Our target was Elongin-B, a ubiquitin-like protein that partners Elongin-C. The site combined an exposed strand, a neighbouring helix and a proline-rich stretch of the tail.

The target sequence: MDVFLMIRRHKTTIFTDAKESSTVFELKRIVEGILKRPPDEQRLYKDDQLLDDGKTLGECGFTSQTARPQAPATVGLAFRAEDTFEALCIEPFSSPPELPDVMKPQDSGSSANEQAVQ

The starting binder, a nanobody: QVQLQESGGGLVQAGGSLRLSCAASGSGFSILEEGWYRQAPGKEREFVATINSDGRTNYADSVKGRFTISRDNAKNTVYLQMNSLKPEDTAVYYCAVALRYRINKSILVFYWGQGTQVTVSS

Predicted complex (target, then binder):
């Protein structure tokens, strides 16, 4: 079963999908490919709960019913600053009120009909 | 990782003009769309203007005819020319980009800059 996620830290949001059976560690590898921080410098959170590397996303409570393409679930991300981890901080204003056209789940990009209200 | 640097903000009298710049740096990605958003004190962040990779532009109704978004692909820089400024345009202006990384084309990244303050006095 697929789950759809927003991995968020500060002013960054990564939109990705994963299998419910994927591990937290595997999700950290995705983050590493994008943000260039190895898994041992990352902490992932569901709400305020720190997630263990060996648990599956399903075991952490991410399900295909609650983590949907139109309403992705949030995964919090924190990095190690020095020899300690920073506090989890997601900028409350870092996402727009509506996703940009290119971030929407449909395979076709912009549409003239949707832009008529902007 | 991508980095965005906004510049060009400042204090200007009503009726005046400012030009904002947003320089993007980094590698390994394609920029699909760039834009400007703004946030006034006590208000939610709102859309101002976008430009897609084809050069098509969109504007919020409140800025049409006064603001122009443009891009210099050689410098990887997007501009917002703001004319006929009003006190209501006072806000922090944020550059934002939508990216696709080559290593995994199914992943999209949305990233905001730090913002630049624009203050329009009456």
């Amino acid at each position: 079963m697929d789950v759809f996620l927003m991995i968020r830290r500060h002013k960054t949001t990564i939109f990705t999908d994963a299998k419910e059976s994927s591990t937290v560690f595997e999700l950290k590898r995705i983050v590493e490919g994008i943000l260039k921080r190895p898994p041992d410098e990352q902490r992932l959170y569901k709400d305020d709960q720190l997630l263990d590397d060996g648990k599956t996303l399903g075991e952490c409570g991410f399900t295909s019913q609650t983590a949907r393409p139109q309403a992705p679930a949030t995964v919090g991300l924190a990095f190690r600053a020095e020899d300690t981890f920073e506090a989890l901080c997601i900028e409350p204003f870092s996402s727009p009120p509506e996703l940009p056209d290119v971030m929407k789940p449909q395979d076709s990009g912009s549409s003239a009909n949707e832009q008529a209200v902007q | 990782q991508v980095q965005l640097q906004e510049s060009g903000g400042g204090l200007v009298q009503a009726g005046g003009s400012l030009r904002l710049s947003c320089a993007a740096s980094g590698s390994g990605f394609s920029i699909l769309e760039e834009g400007w958003y703004r946030q006034a004190p006590g208000k939610e962040r709102e859309f101002v203007a976008t430009i897609n990779s084809d050069g098509r532009t969109n504007y919020a109704d409140s800025v049409k005819g006064r603001f122009t978004i443009s891009r210099d692909n050689a410098k990887n820089t997007v501009y917002l020319q703001m004319n006929s400024l009003k006190p209501e345009d006072t806000a922090v202006y944020y550059c934002a980009v939508a990216l696709r990384y080559r290593i995994n084309k199914s992943i999209l990244v949305f990233y905001w800059g730090q913002g630049t303050q624009v203050t329009v006095s009456s």

All structures and binding outcomes here were computed, not measured. Numbering ran sequentially along each chain, not by an antibody scheme. Each round changed the template, meaning the best binder so far.

At the start, the binder's CDR3 loop paired backbone to backbone with target K11, T13 and F15, and leaned on the helix at target I34. Its framework met target F93.

## Round 1: Y59->F + A98->L

Under Y59->F + A98->L, interaction was predicted to be favoured, and this became the template. Binder A98 had only grazed target V102 and M103, whereas the longer leucine settled against M103. Position 59 made no lasting contact either way, so leucine was the likelier contributor, though it was not tested alone.

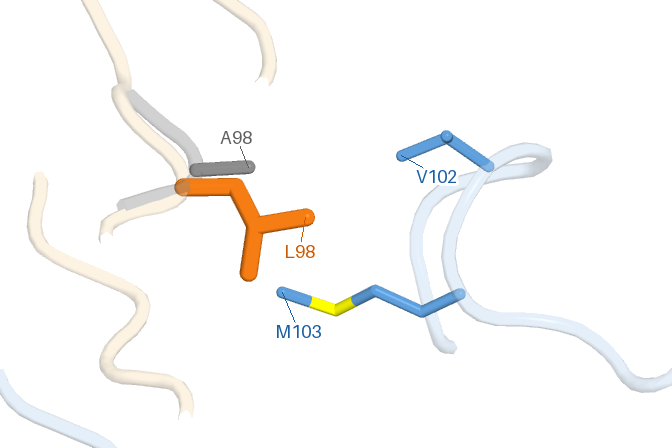
A98->L beside target V102 and M103, with the old side chain gray, the new one orange and target residues blue. Dashes in these pictures mark polar contacts in a single prediction; only those that persist from model to model count as bonds in the text.

## Round 2: E33->R + L98->A

With E33->R + L98->A, the modelled interaction was weakened, and the template stayed. Arginine added a hydrogen bond to the backbone of target D101, but the pose moved and binder position 98 let go of target M103. The new bond apparently could not repay the lost hydrophobic packing.

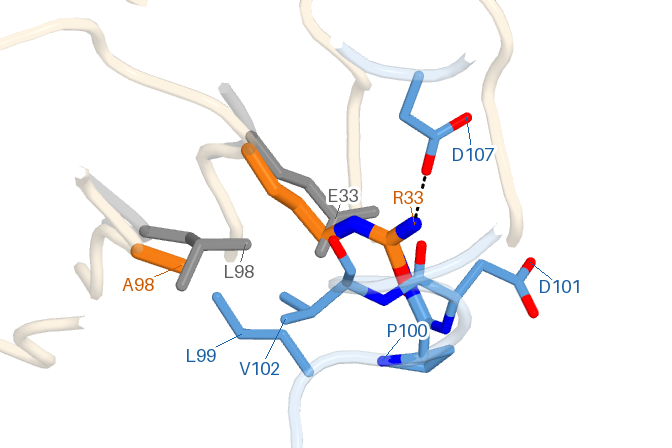
E33->R + L98->A near target D101 and V102, with the old binder laid onto the new pose.

## Round 3: A96->Q + L108->Y

Predicted affinity following A96->Q + L108->Y turned out higher, and both were kept. Position 96 gave up target F93. Tyrosine retained the backbone bond to target F15 and spread its ring over target P100, V102 and M103. In the adjusted pose, binder I103 reached the helix, and binder K105 formed a salt bridge with target D17.

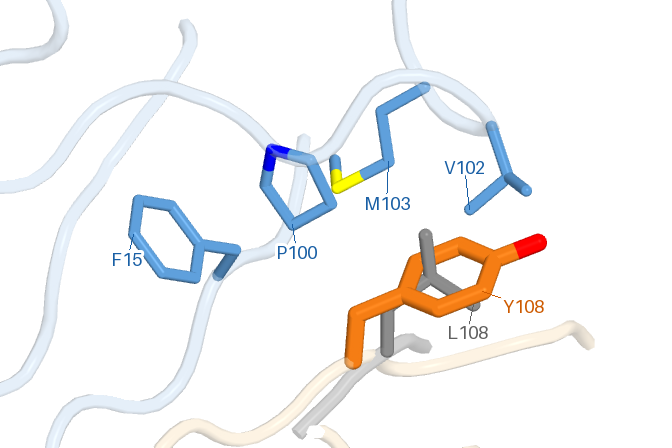
L108->Y among target F15, P100, V102 and M103.

## Round 4: Y108->I + V109->N

Think of Y108->I + V109->N as a large predicted downgrade, which was discarded. No reliable pose emerged, so the new contacts were unknown. Plausibly, it hurt to remove the ring while putting a polar amide where valine had met target I14 and I34.

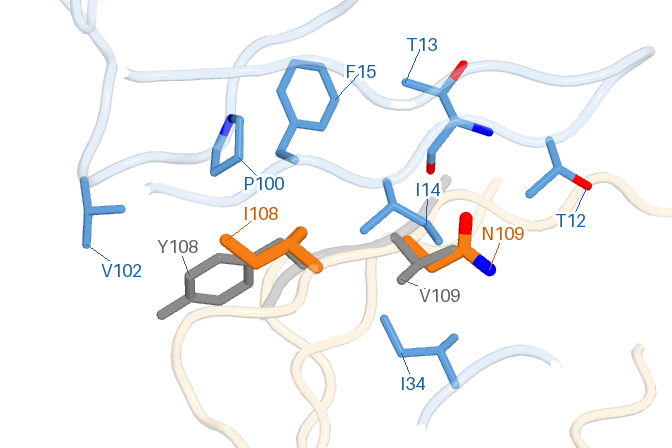
Y108->I + V109->N with target I14, F15, I34 and P100.

## Round 5: V109->Y + F110->Y

Under V109->Y + F110->Y, computed binding was strongly disfavoured, and the template stood. The old residues had rested on target I14, I34 and F15, but the variant could not be placed with confidence. Crowding at binder position 109 was one possible cause.

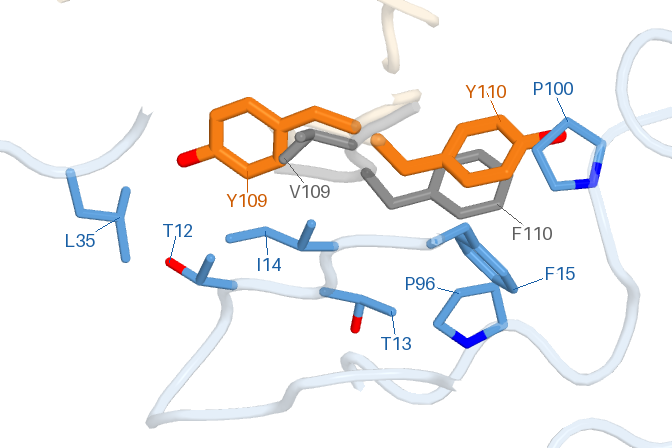
V109->Y + F110->Y along target T12, T13, I14 and F15.

## Round 6: R100->Y + I103->E

In the R100->Y + I103->E variant, the predicted interaction was roughly preserved, and neither change was adopted. The salt bridge to target E114 vanished, and glutamate only skimmed target G33 and I34. Those contacts seemed dispensable here, or were offset by a new bond from binder R45 to the backbone of target S95.

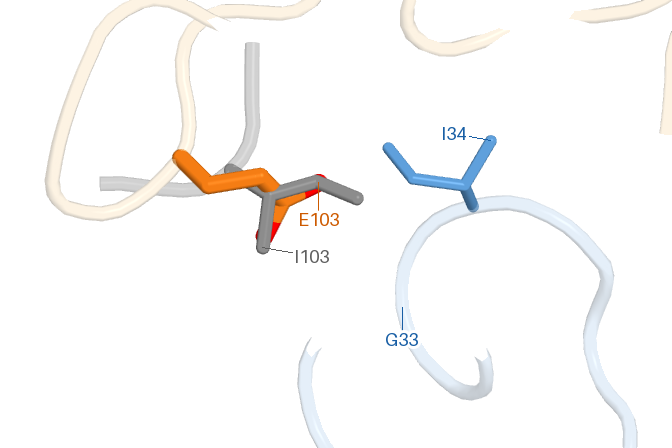
I103->E beside target G33 and I34.

## Round 7: L98->F + Y101->E

Modelled affinity following L98->F + Y101->E came out lower, so both were dropped. Phenylalanine extended its reach from target P100 to F15 and M103, but glutamate scarcely met target I34, where tyrosine had rested. Binder I103 and K105 also lost their partners. A charge probably suited that hydrophobic helix face poorly.

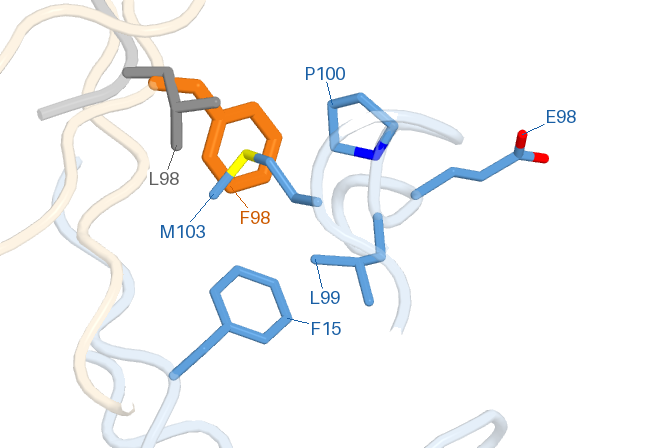
L98->F near target F15, P100 and M103.

## Round 8: R100->K + Y108->W

Think of R100->K + Y108->W as neutral for predicted binding, leaving the template in place. Tryptophan kept the backbone bond and still covered target P100 and V102, suggesting that another aromatic could serve. The bridge to target E114 again disappeared without evident cost.

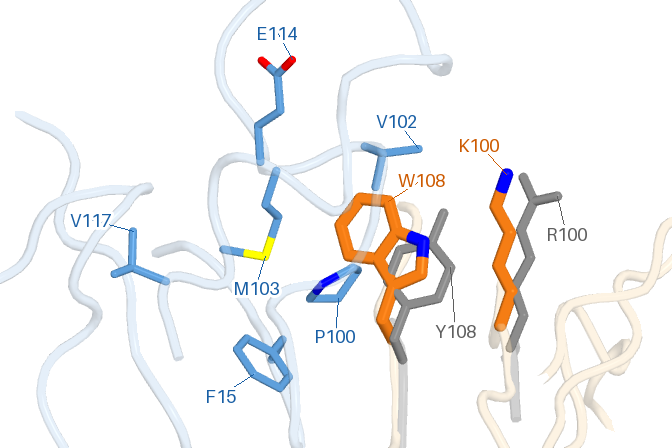
R100->K + Y108->W with target F15, P100, V102 and E114.

## Round 9: I107->T + V109->Y

Under I107->T + V109->Y, interaction was predicted to be heavily disfavoured, and the pair was rejected. The new side chains hydrogen-bonded to target T16 and T12, respectively. But the pose moved, separating binder W112 from target K11 and breaking the salt bridge to target D17. Tyrosine's bulk may have pried the paired strands apart.

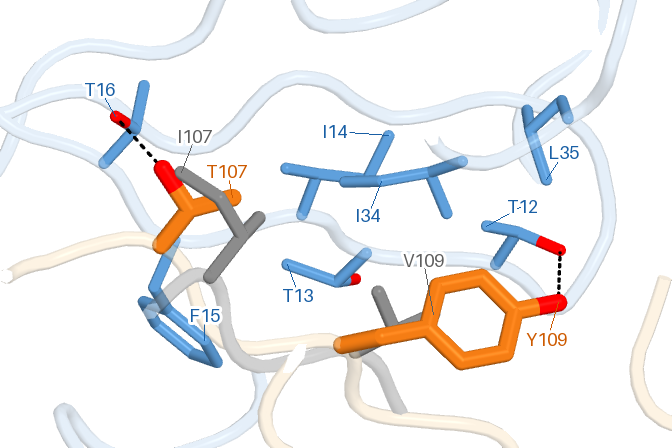
I107->T + V109->Y against target T12, I14, T16 and I34.

## Round 10: L32->N + I107->K

With L32->N + I107->K, the computed interaction was greatly weakened, and the template held. Asparagine brushed target V102, while lysine kept target I34 and added T16 and I30. These contacts did not explain the drop, though partly burying a charge could have been costly.

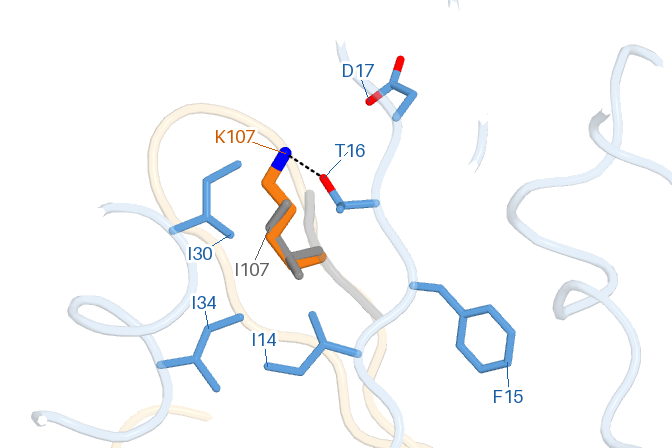
I107->K beside target T16, I30 and I34.

## Round 11: L32->F + I103->V

Expected affinity following L32->F + I103->V turned out lower, and neither was kept. Phenylalanine gained target V102, and valine met target G33 and I34 as isoleucine had. The contacts offered no clear reason for the loss.

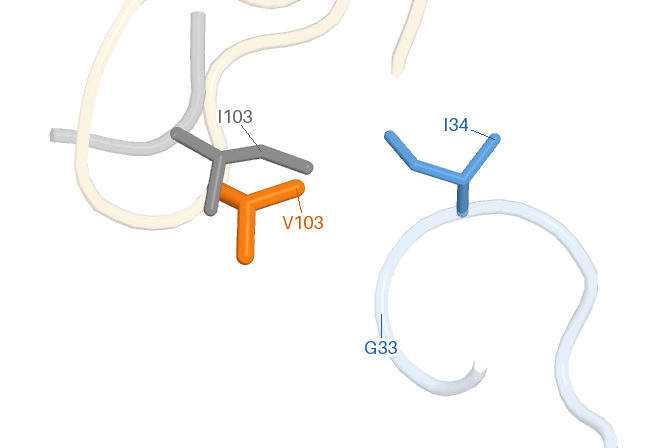
I103->V next to target G33 and I34.

## Round 12: F110->S + Y111->F

Think of F110->S + Y111->F as a predicted upgrade, which became the template. Serine kept the backbone bond to target T13 but released target F15, which binder Y108 now covered. Binder F111 stayed on target T12, while binder W112 gained target P97 and binder R45 bonded to target S95. Removing a ring may have let its neighbours settle, though neither change was isolated.

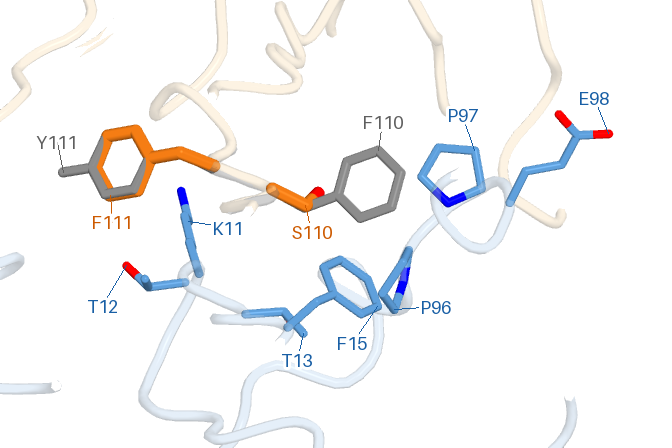
F110->S + Y111->F near target T12, T13, F15 and P97.

## Round 13: Y101->L + Y108->K

Under Y101->L + Y108->K, modelled binding was disfavoured, so both were set aside. Leucine hardly reached target I34, lysine lost target P100, and binder I103 left the helix as the pose moved. Broad rings seemed to cover these nonpolar surfaces better.

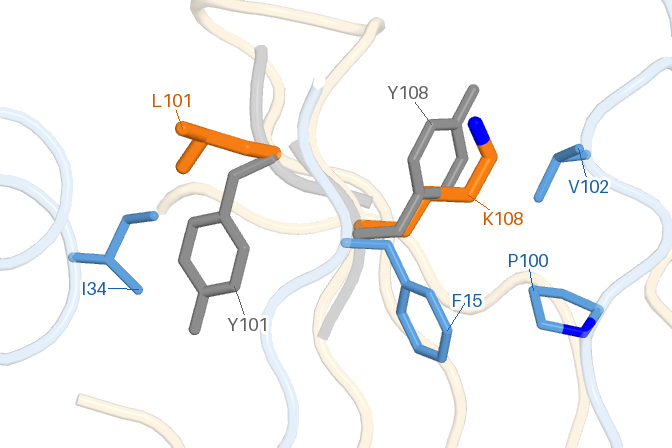
Y101->L + Y108->K near target F15, I34, P100 and V102, with the old binder laid onto the new pose.

## Round 14: I103->F + S110->G

In the I103->F + S110->G variant, the predicted interaction was weakened, and the template remained. Phenylalanine came away from target G33 and I34, although other binder residues moved in, and binder K105 lost target D17. Glycine kept the bond to target T13 but may have made the strand too flexible.

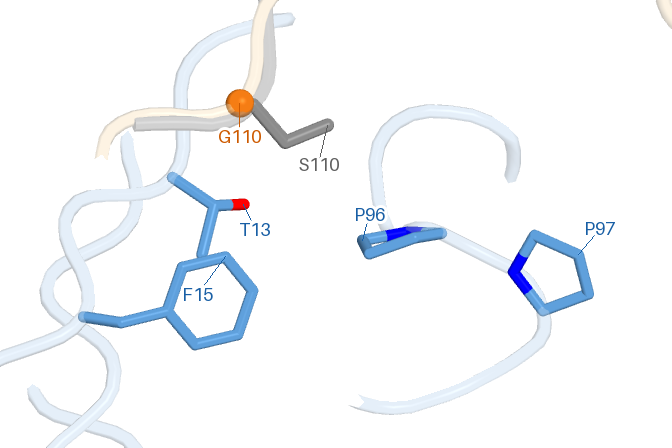
S110->G beside target T13, F15, P96 and P97.

## Round 15: Q96->E + V109->G

Computed affinity following Q96->E + V109->G turned out far lower, and the pair was dropped. Glutamate lost the contact that glutamine had by now made with target P97, and binder K105 again parted from target D17. Glycine probably left a hollow where valine had fitted against target I14.

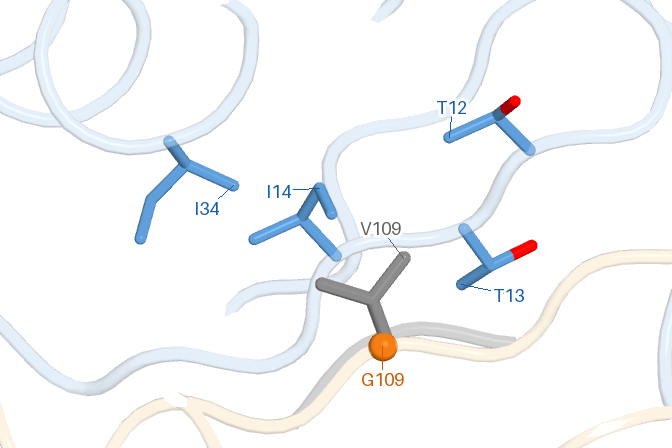
V109->G facing target T13, I14 and I34.

## Round 16: I103->Y + I107->S

Think of I103->Y + I107->S as a predicted downgrade, which was not carried forward. Both isoleucines had lain against target I34. Their replacements made hydrogen bonds instead, tyrosine to that residue's backbone and serine to target T16, while framework contacts slid from target F93 toward S94. Polar bonds seemed a poor trade for hydrophobic cover.

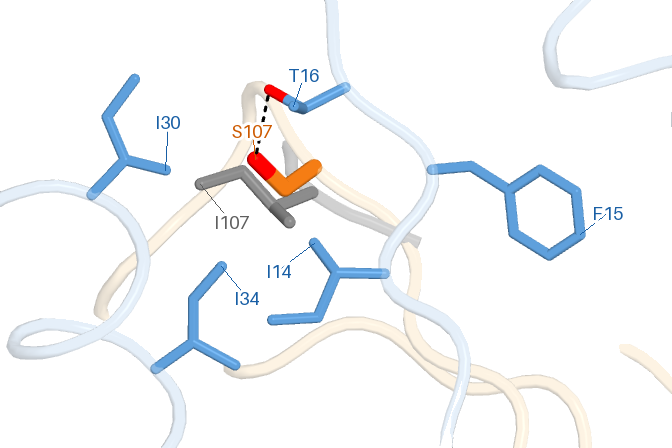
I107->S near target T16, I30 and I34.

## What the predictions favoured

The best design came from round 12 and carried Y59->F + A96->Q + A98->L + L108->Y + F110->S + Y111->F. Its interface was confidently modelled, and its predicted binding was far better than at the start.

Its sequence: QVQLQESGGGLVQAGGSLRLSCAASGSGFSILEEGWYRQAPGKEREFVATINSDGRTNFADSVKGRFTISRDNAKNTVYLQMNSLKPEDTAVYYCQVLLRYRINKSIYVSFWGQGTQVTVSS

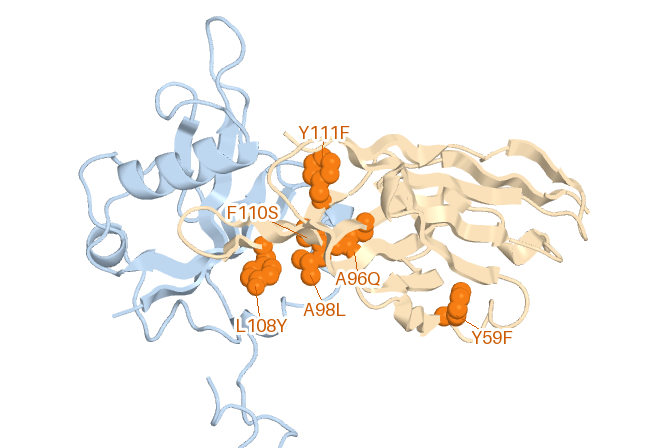
The final complex, with the target pale blue, the binder pale orange and side chains that differ from the start as orange spheres.

The predictions favoured a CDR3 that extended the target's sheet, with the backbones of binder positions 108, 110 and 112 bonded to target F15, T13 and K11. Around that core, binder K105 paired with target D17, and framework Y37, Q39, R45, Y94 and W112 held the target's tail between F93 and P97.

Because changes came in pairs, side-chain preferences remained inferences. They pointed to a compact valine at binder 109 against target I14, an aromatic at 108 over target P100 and V102, and leucine at 98. Serine at 110 worked alongside phenylalanine at 111. Target I34 was best covered by binder Y101 and I107, with I103 in support, while binder position 100 tolerated substitution.

The predictions argued against bulk, polarity or glycine at binder 109, polar or charged residues at 107, and losing the rings at 101 and 108. Above all, they discouraged adding hydrogen bonds at the expense of strand pairing or a close hydrophobic fit.